# Nanobody variants against a Eubacteriales redox disulfide domain protein

The starting design was a 124-residue nanobody (VHH) that sat against a mostly helical surface of its target, the hybrid cluster protein-associated redox disulfide domain-containing protein from Eubacteriales.

Target sequence: MENTTMNKEPVTGDMLIANIIKKYPDATFLLMNCGMGCVSCPASQMESLAEACAVHGLDAEEVARYLNVELGLIEI

Starting design: EVQLLESGGGEVQPGGSLRLSCAASGFTFHLYGMSWYRQAPGKQREWVSYIQTDGGTNYAESVKGRFTISRDNAKNTLYLQMSSLRAEDTAVYYCAKIRLIRGGSYDEENVDVWGQGTLVTVKP

In silico complex, binder last:
Amino acid sequence: MENTTMNKEPVTGDMLIANIIKKYPDATFLLMNCGMGCVSCPASQMESLAEACAVHGLDAEEVARYLNVELGLIEI
Amino acid sequence: EVQLLESGGGEVQPGGSLRLSCAASGFTFHLYGMSWYRQAPGKQREWVSYIQTDGGTNYAESVKGRFTISRDNAKNTLYLQMSSLRAEDTAVYYCAKIRLIRGGSYDEENVDVWGQGTLVTVKP
Repeated sequence: MENTTMNKEPVTGDMLIANIIKKYPDATFLLMNCGMGCVSCPASQMESLAEACAVHGLDAEEVARYLNVELGLIEI
Repeated sequence: EVQLLESGGGEVQPGGSLRLSCAASGFTFHLYGMSWYRQAPGKQREWVSYIQTDGGTNYAESVKGRFTISRDNAKNTLYLQMSSLRAEDTAVYYCAKIRLIRGGSYDEENVDVWGQGTLVTVKP
């Protein structure tokens, strides 16, 4: 297990958008700012980060890393 | 390391044009919004323009219709095309990497990294 942050779980592509936003307050604006304009729409509520990235033409690994860096969760 | 290197500044007559460039490195450029700011001598630094990752743009009222912000994500480069230049446009222009925009605010606290600046002088 690679959890080196302060008891906070890094974001992964399999996490639901709704759960990411609930757990990490800044994630809504970070996702909107990187090209995911509507993170609260019905489609987003039941999608994983990977599924949402595919809809927006984004690379899920890049976006997950972006979130983890900007949220201070991991740098490996 | 994140680096932003501006170029293209110089002297120009009123009504003239200049194109500024900002070469970016050290981060995933296409995932971040980018801005230009400027600072005239003795004045506060002010926001000029912002471009989103998808190419959406916003401009300060003082430059609307005269300046065009653009980006080339393949070349990690931000641009500012300036036209119809006026004496009040004289300033050091800064490229800025934006961490996060909240509610349409372009406050400097949203800036993650500043470039070194490039001087634009519009002669009277």

Numbering is sequential along each chain and follows no antibody scheme. In CDR1, His30, Leu31 and Tyr32 faced the target helix bearing Glu62, Tyr66 and Glu70, while Thr53 in CDR2 met target Cys34 and Gly35. CDR3 residues Arg99 to Arg102 covered target Asp26, Phe29, Leu30 and Asn33, with Arg99 also reaching Glu70.

All structures and binding effects here were computational predictions, not measurements. Each candidate made one replacement in the baseline, the best design up to that point, and was compared with it.

## 1. G103Y

Modelling G103Y suggested better binding to the target. Gly103 in CDR3 had no lasting contact, whereas the tyrosine rested against target Phe29. Pairing the two aromatic rings probably buried more nonpolar surface. The replacement entered the baseline.

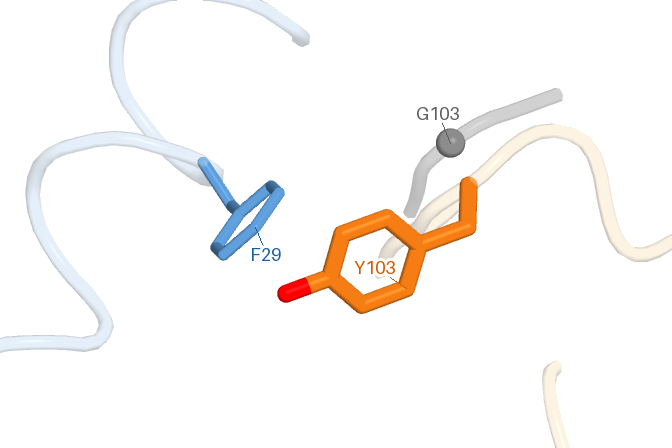
G103Y beside target Phe29, with the old side chain in gray, the new one in orange and target residues in blue. Dashes in these pictures mark polar contacts in a single prediction; the description keeps to bonds found in a majority of the models.

## 2. G33L

For the nanobody in complex with the target, G33L was a predicted affinity-enhancing change. Gly33 in CDR1 had no consistent partner, but leucine reached target Asn33, plausibly filling unused space. Binder Leu100 also traded its contact with Asn33 for one with target Asp26, and binder Arg99 regained the salt bridge to Asp26 seen in the starting design. G33L was carried forward with G103Y.

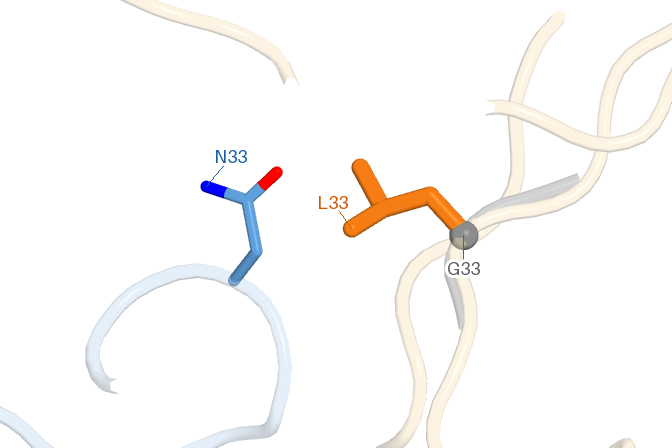
G33L beside target Asn33.

## 3. L100N

Following L100N, predicted binding was greatly reduced. Leu100 in CDR3 had lain against target Asp26, Phe29 and Leu30, whereas asparagine contacted and hydrogen-bonded to target Asn33 and Tyr66. Binder Ile101 moved against Asp26 and Leu30 but lost its backbone hydrogen bond to Asn33, and binder Arg99 lost its links to Asp26 and the target's Glu70 backbone. The new polar contacts apparently could not repay the loss of a hydrophobic anchor and the disturbance of the loop. Leu100 stayed.

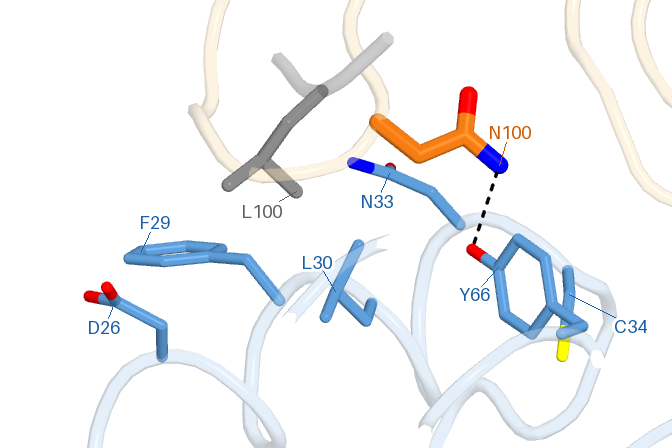
L100N among target Asp26, Phe29, Leu30, Asn33, Cys34 and Tyr66.

## 4. L31I

The computed verdict on L31I was a severely impaired binder. Leu31 in CDR1 had nestled among target Cys34, Glu62, Val63 and Tyr66, and with isoleucine the nanobody could not be placed reliably. Isoleucine is just as large and also hydrophobic, but it branches nearer the backbone, so the site appeared sensitive to shape. The baseline kept Leu31.

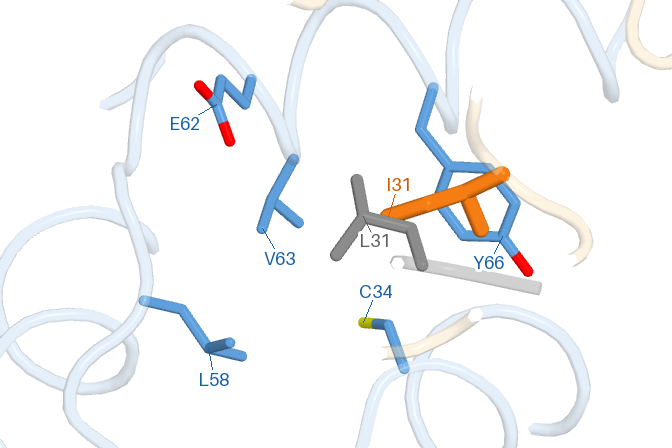
L31I among target Cys34, Leu58, Glu62, Val63 and Tyr66.

## 5. R102F

On evaluation, R102F was predicted to bind far more weakly than the baseline. Arg102 in CDR3 had formed a salt bridge with target Asp26 while lying along target Phe29. The candidate had no dependable binding geometry. Phenylalanine could in principle suit an aromatic neighbour, but it cannot pair with a carboxylate, which may explain the loss. It was not adopted.

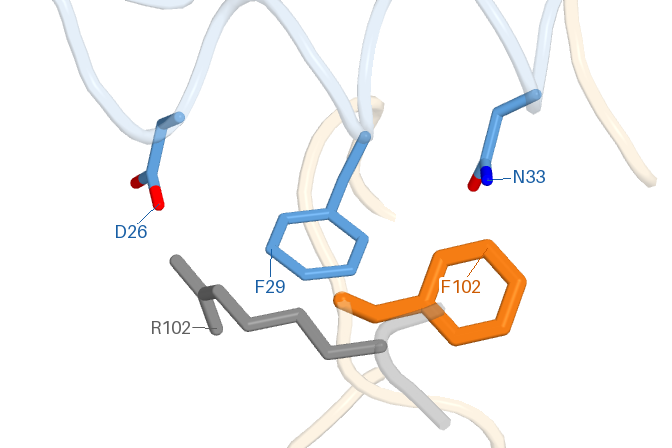
R102F laid onto the earlier design's pose, with target Asp26, Phe29 and Asn33.

## 6. I101L

The I101L candidate was expected to bind about on par with the baseline. Both residues at this CDR3 position hydrogen-bonded to target Asn33 through the binder's backbone, which presumably made the exchange of similar side chains unimportant. The baseline retained Ile101.

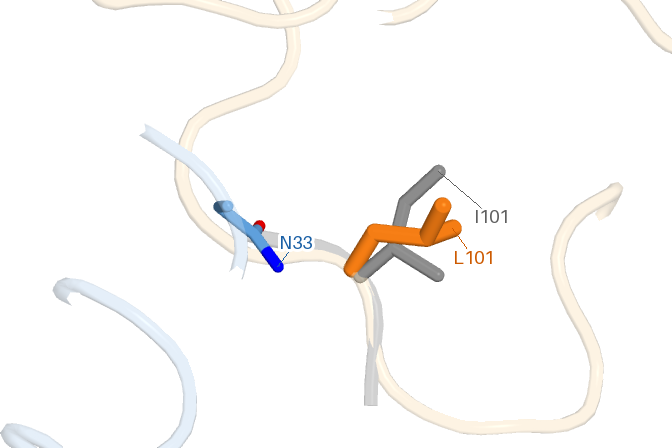
I101L beside target Asn33.

## 7. R102H

Modelling R102H suggested poorer binding. Histidine preserved the CDR3 contact with target Phe29 but not the salt bridge to target Asp26. It is shorter than arginine and mostly uncharged at neutral pH, so the result pointed to a need for reach and positive charge as well as packing. Arg102 stayed.

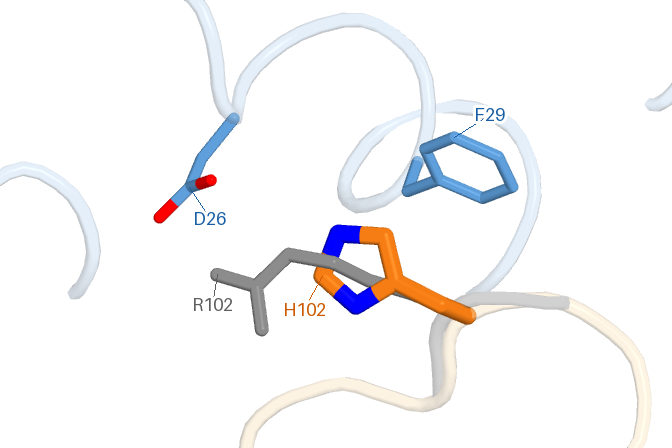
R102H with target Asp26 and Phe29.

## 8. Y32V

In the modelled complex, Y32V was a strongly affinity-reducing change. Tyr32 in CDR1 had pressed against target Tyr66 and Glu70 and hydrogen-bonded to the latter. With valine, no trustworthy arrangement of the two chains emerged. A short side chain lacking both ring and hydroxyl could probably serve neither role, and the candidate was set aside.

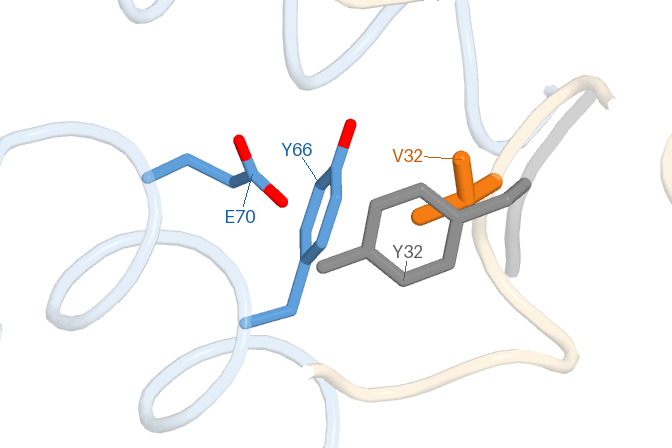
Y32V with target Tyr66 and Glu70.

## 9. L31R

After L31R, computed binding fell sharply. Leucine's contacts with target Cys34, Glu62, Val63 and Tyr66 gave way to an uncertain placement of the nanobody. Although Glu62 offered an opposite charge nearby, a long, charged side chain probably fitted poorly where CDR1 met this largely nonpolar site. The baseline was unchanged.

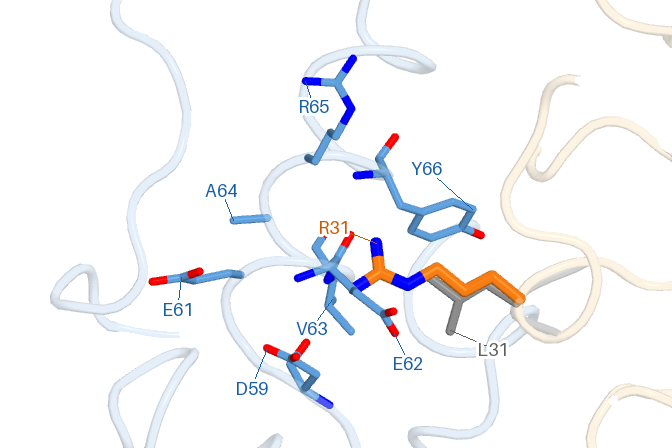
L31R laid onto the earlier design's pose, with target residues including Glu62, Val63, Arg65 and Tyr66.

## 10. L33V

For L33V, the predicted verdict was a roughly equivalent binder. Leu33 in CDR1 had sat against target Asn33, which the shorter valine only grazed. The contacts did not explain why the looser fit made so little difference. Leu33 remained in the baseline.

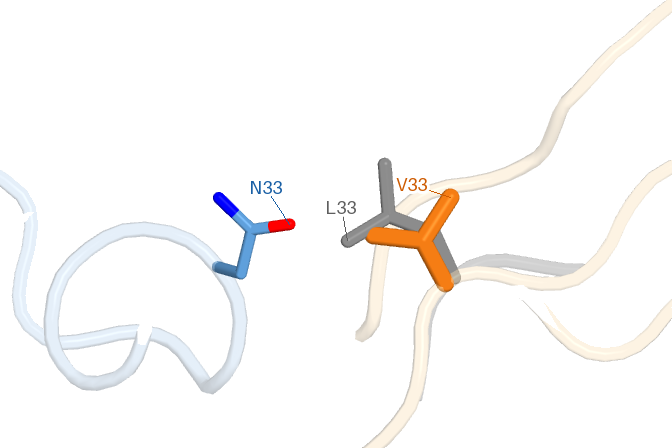
L33V beside target Asn33.

## 11. Y32F

When evaluated, Y32F was computed to bind much more weakly than the baseline. Phenylalanine kept the CDR1 ring that had met target Tyr66 and Glu70, but lacked the hydroxyl for hydrogen bonding to Glu70, and the complex could not be modelled with confidence. As only that group differed, the hydrogen bond was likely a major part of tyrosine's contribution. Tyr32 was kept.

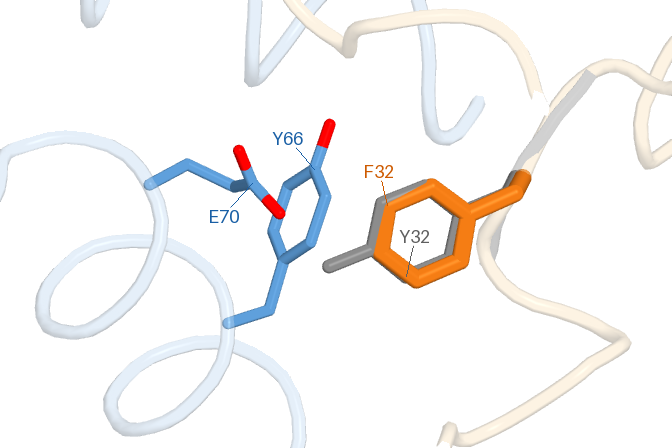
Y32F laid onto the earlier design's pose, with target Tyr66 and Glu70.

## 12. R102S

The R102S candidate was expected to show far weaker binding than the baseline. Arginine had tied CDR3 to target Asp26 and Phe29, while serine left the binding mode unresolved. Small and neutral, it could probably supply neither the ion pair nor the packing. Arg102 was retained.

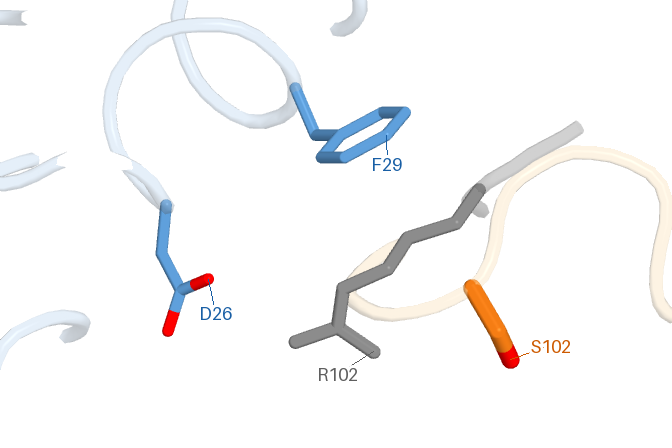
R102S with target Asp26 and Phe29.

## 13. R99Y

Calculations on R99Y suggested much poorer binding. Arg99 in CDR3 had formed salt bridges to target Asp26 and Glu70 and a hydrogen bond to the Glu70 backbone. Tyrosine merely brushed target Leu30 and Glu70. A neutral ring seemed a poor substitute for a flexible cation between two acidic residues, and the baseline kept Arg99.

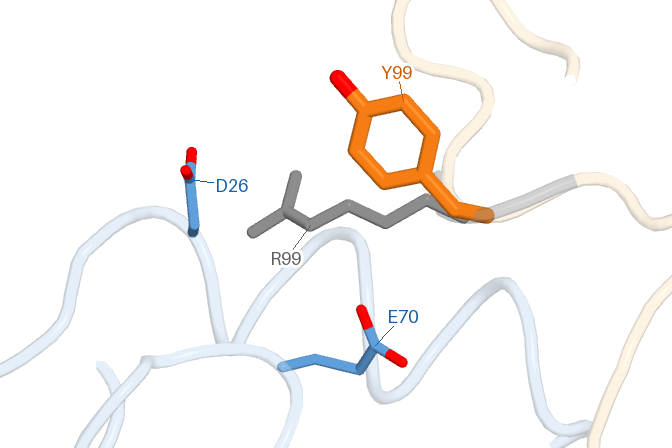
R99Y with target Asp26 and Glu70.

## 14. T28I

Within the complex, T28I was predicted to enhance affinity. Thr28 in CDR1 had only skimmed target Glu62, whereas isoleucine settled against it, perhaps covering the nonpolar stem of the glutamate. Binder Arg99 lost its salt bridge to target Asp26, which suggested that this particular pairing was dispensable. T28I joined G33L and G103Y in the baseline.

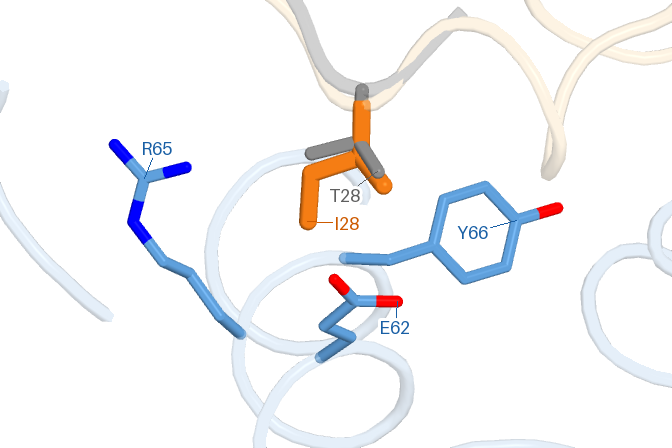
T28I with target Glu62, Arg65 and Tyr66.

## 15. L31V

Following L31V, modelled binding was heavily reduced. Leu31 had seated CDR1 against target Cys34, Glu62, Val63 and Tyr66, but the valine candidate found no convincing orientation. Valine is shorter and, like isoleucine, branches next to the backbone, supporting the inference that hydrophobicity alone was insufficient here. Leu31 stayed.

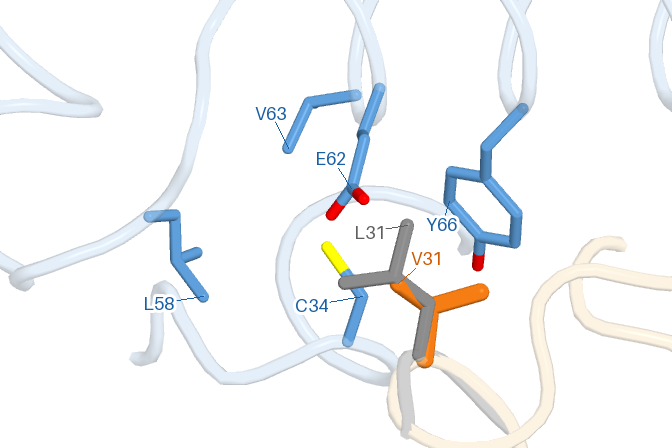
L31V laid onto the earlier design's pose, with target Cys34, Leu58, Glu62, Val63 and Tyr66.

## 16. R99K

The computed verdict on R99K was an impaired binder. Lysine maintained the CDR3 salt bridge to target Glu70 but lost the hydrogen bond to its backbone. Arginine's broad guanidinium group can engage several acceptors at once, which probably mattered beyond its charge. The replacement was not kept.

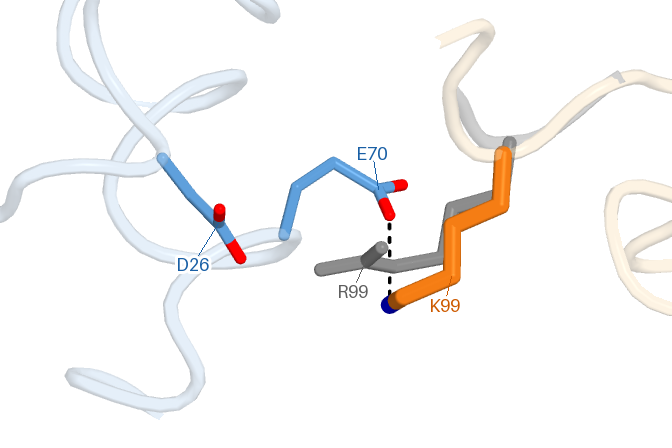
R99K with target Asp26 and Glu70.

## The resulting design and the target's preferences

The best design overall combined T28I, G33L and G103Y. It was predicted to bind far better than the starting design, with moderate confidence in the modelled interface.

Final design: EVQLLESGGGEVQPGGSLRLSCAASGFIFHLYLMSWYRQAPGKQREWVSYIQTDGGTNYAESVKGRFTISRDNAKNTLYLQMSSLRAEDTAVYYCAKIRLIRYGSYDEENVDVWGQGTLVTVKP

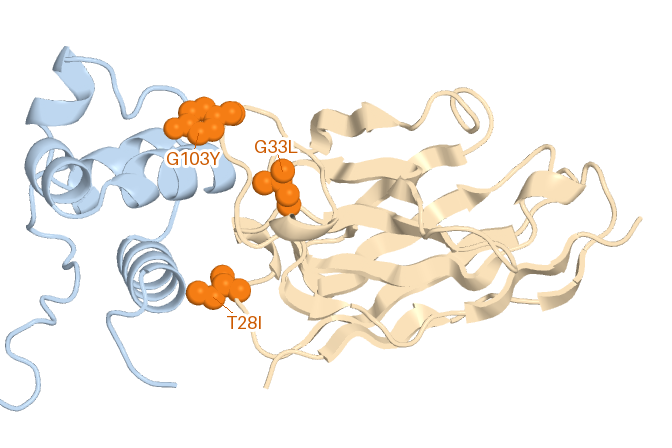
The whole final complex, with the target in pale blue, the binder in pale orange and side chains that differ from the start as orange spheres.

The predictions favored an interface carried by CDR1 and CDR3. In CDR1, they called for leucine at 31 to fit among target Cys34, Glu62, Val63 and Tyr66, and tyrosine at 32 to hydrogen-bond to target Glu70. In CDR3, they favored arginines at 99 and 102 facing target Glu70 and Asp26 respectively, with hydrophobic Leu100 against target Phe29 and Leu30. Larger nonpolar or aromatic side chains helped where contact had been sparse: binder Ile28, Leu33 and Tyr103 against target Glu62, Asn33 and Phe29. Valine at binder position 33 and leucine at 101 were tolerated.

The predictions argued against removing the binder's positive charge at 99 or 102, placing polar asparagine at 100, or using arginine at 31 or valine at 32. Even conservative replacements were costly at the main contacts, namely isoleucine or valine at 31, phenylalanine at 32 and, less severely, lysine at 99.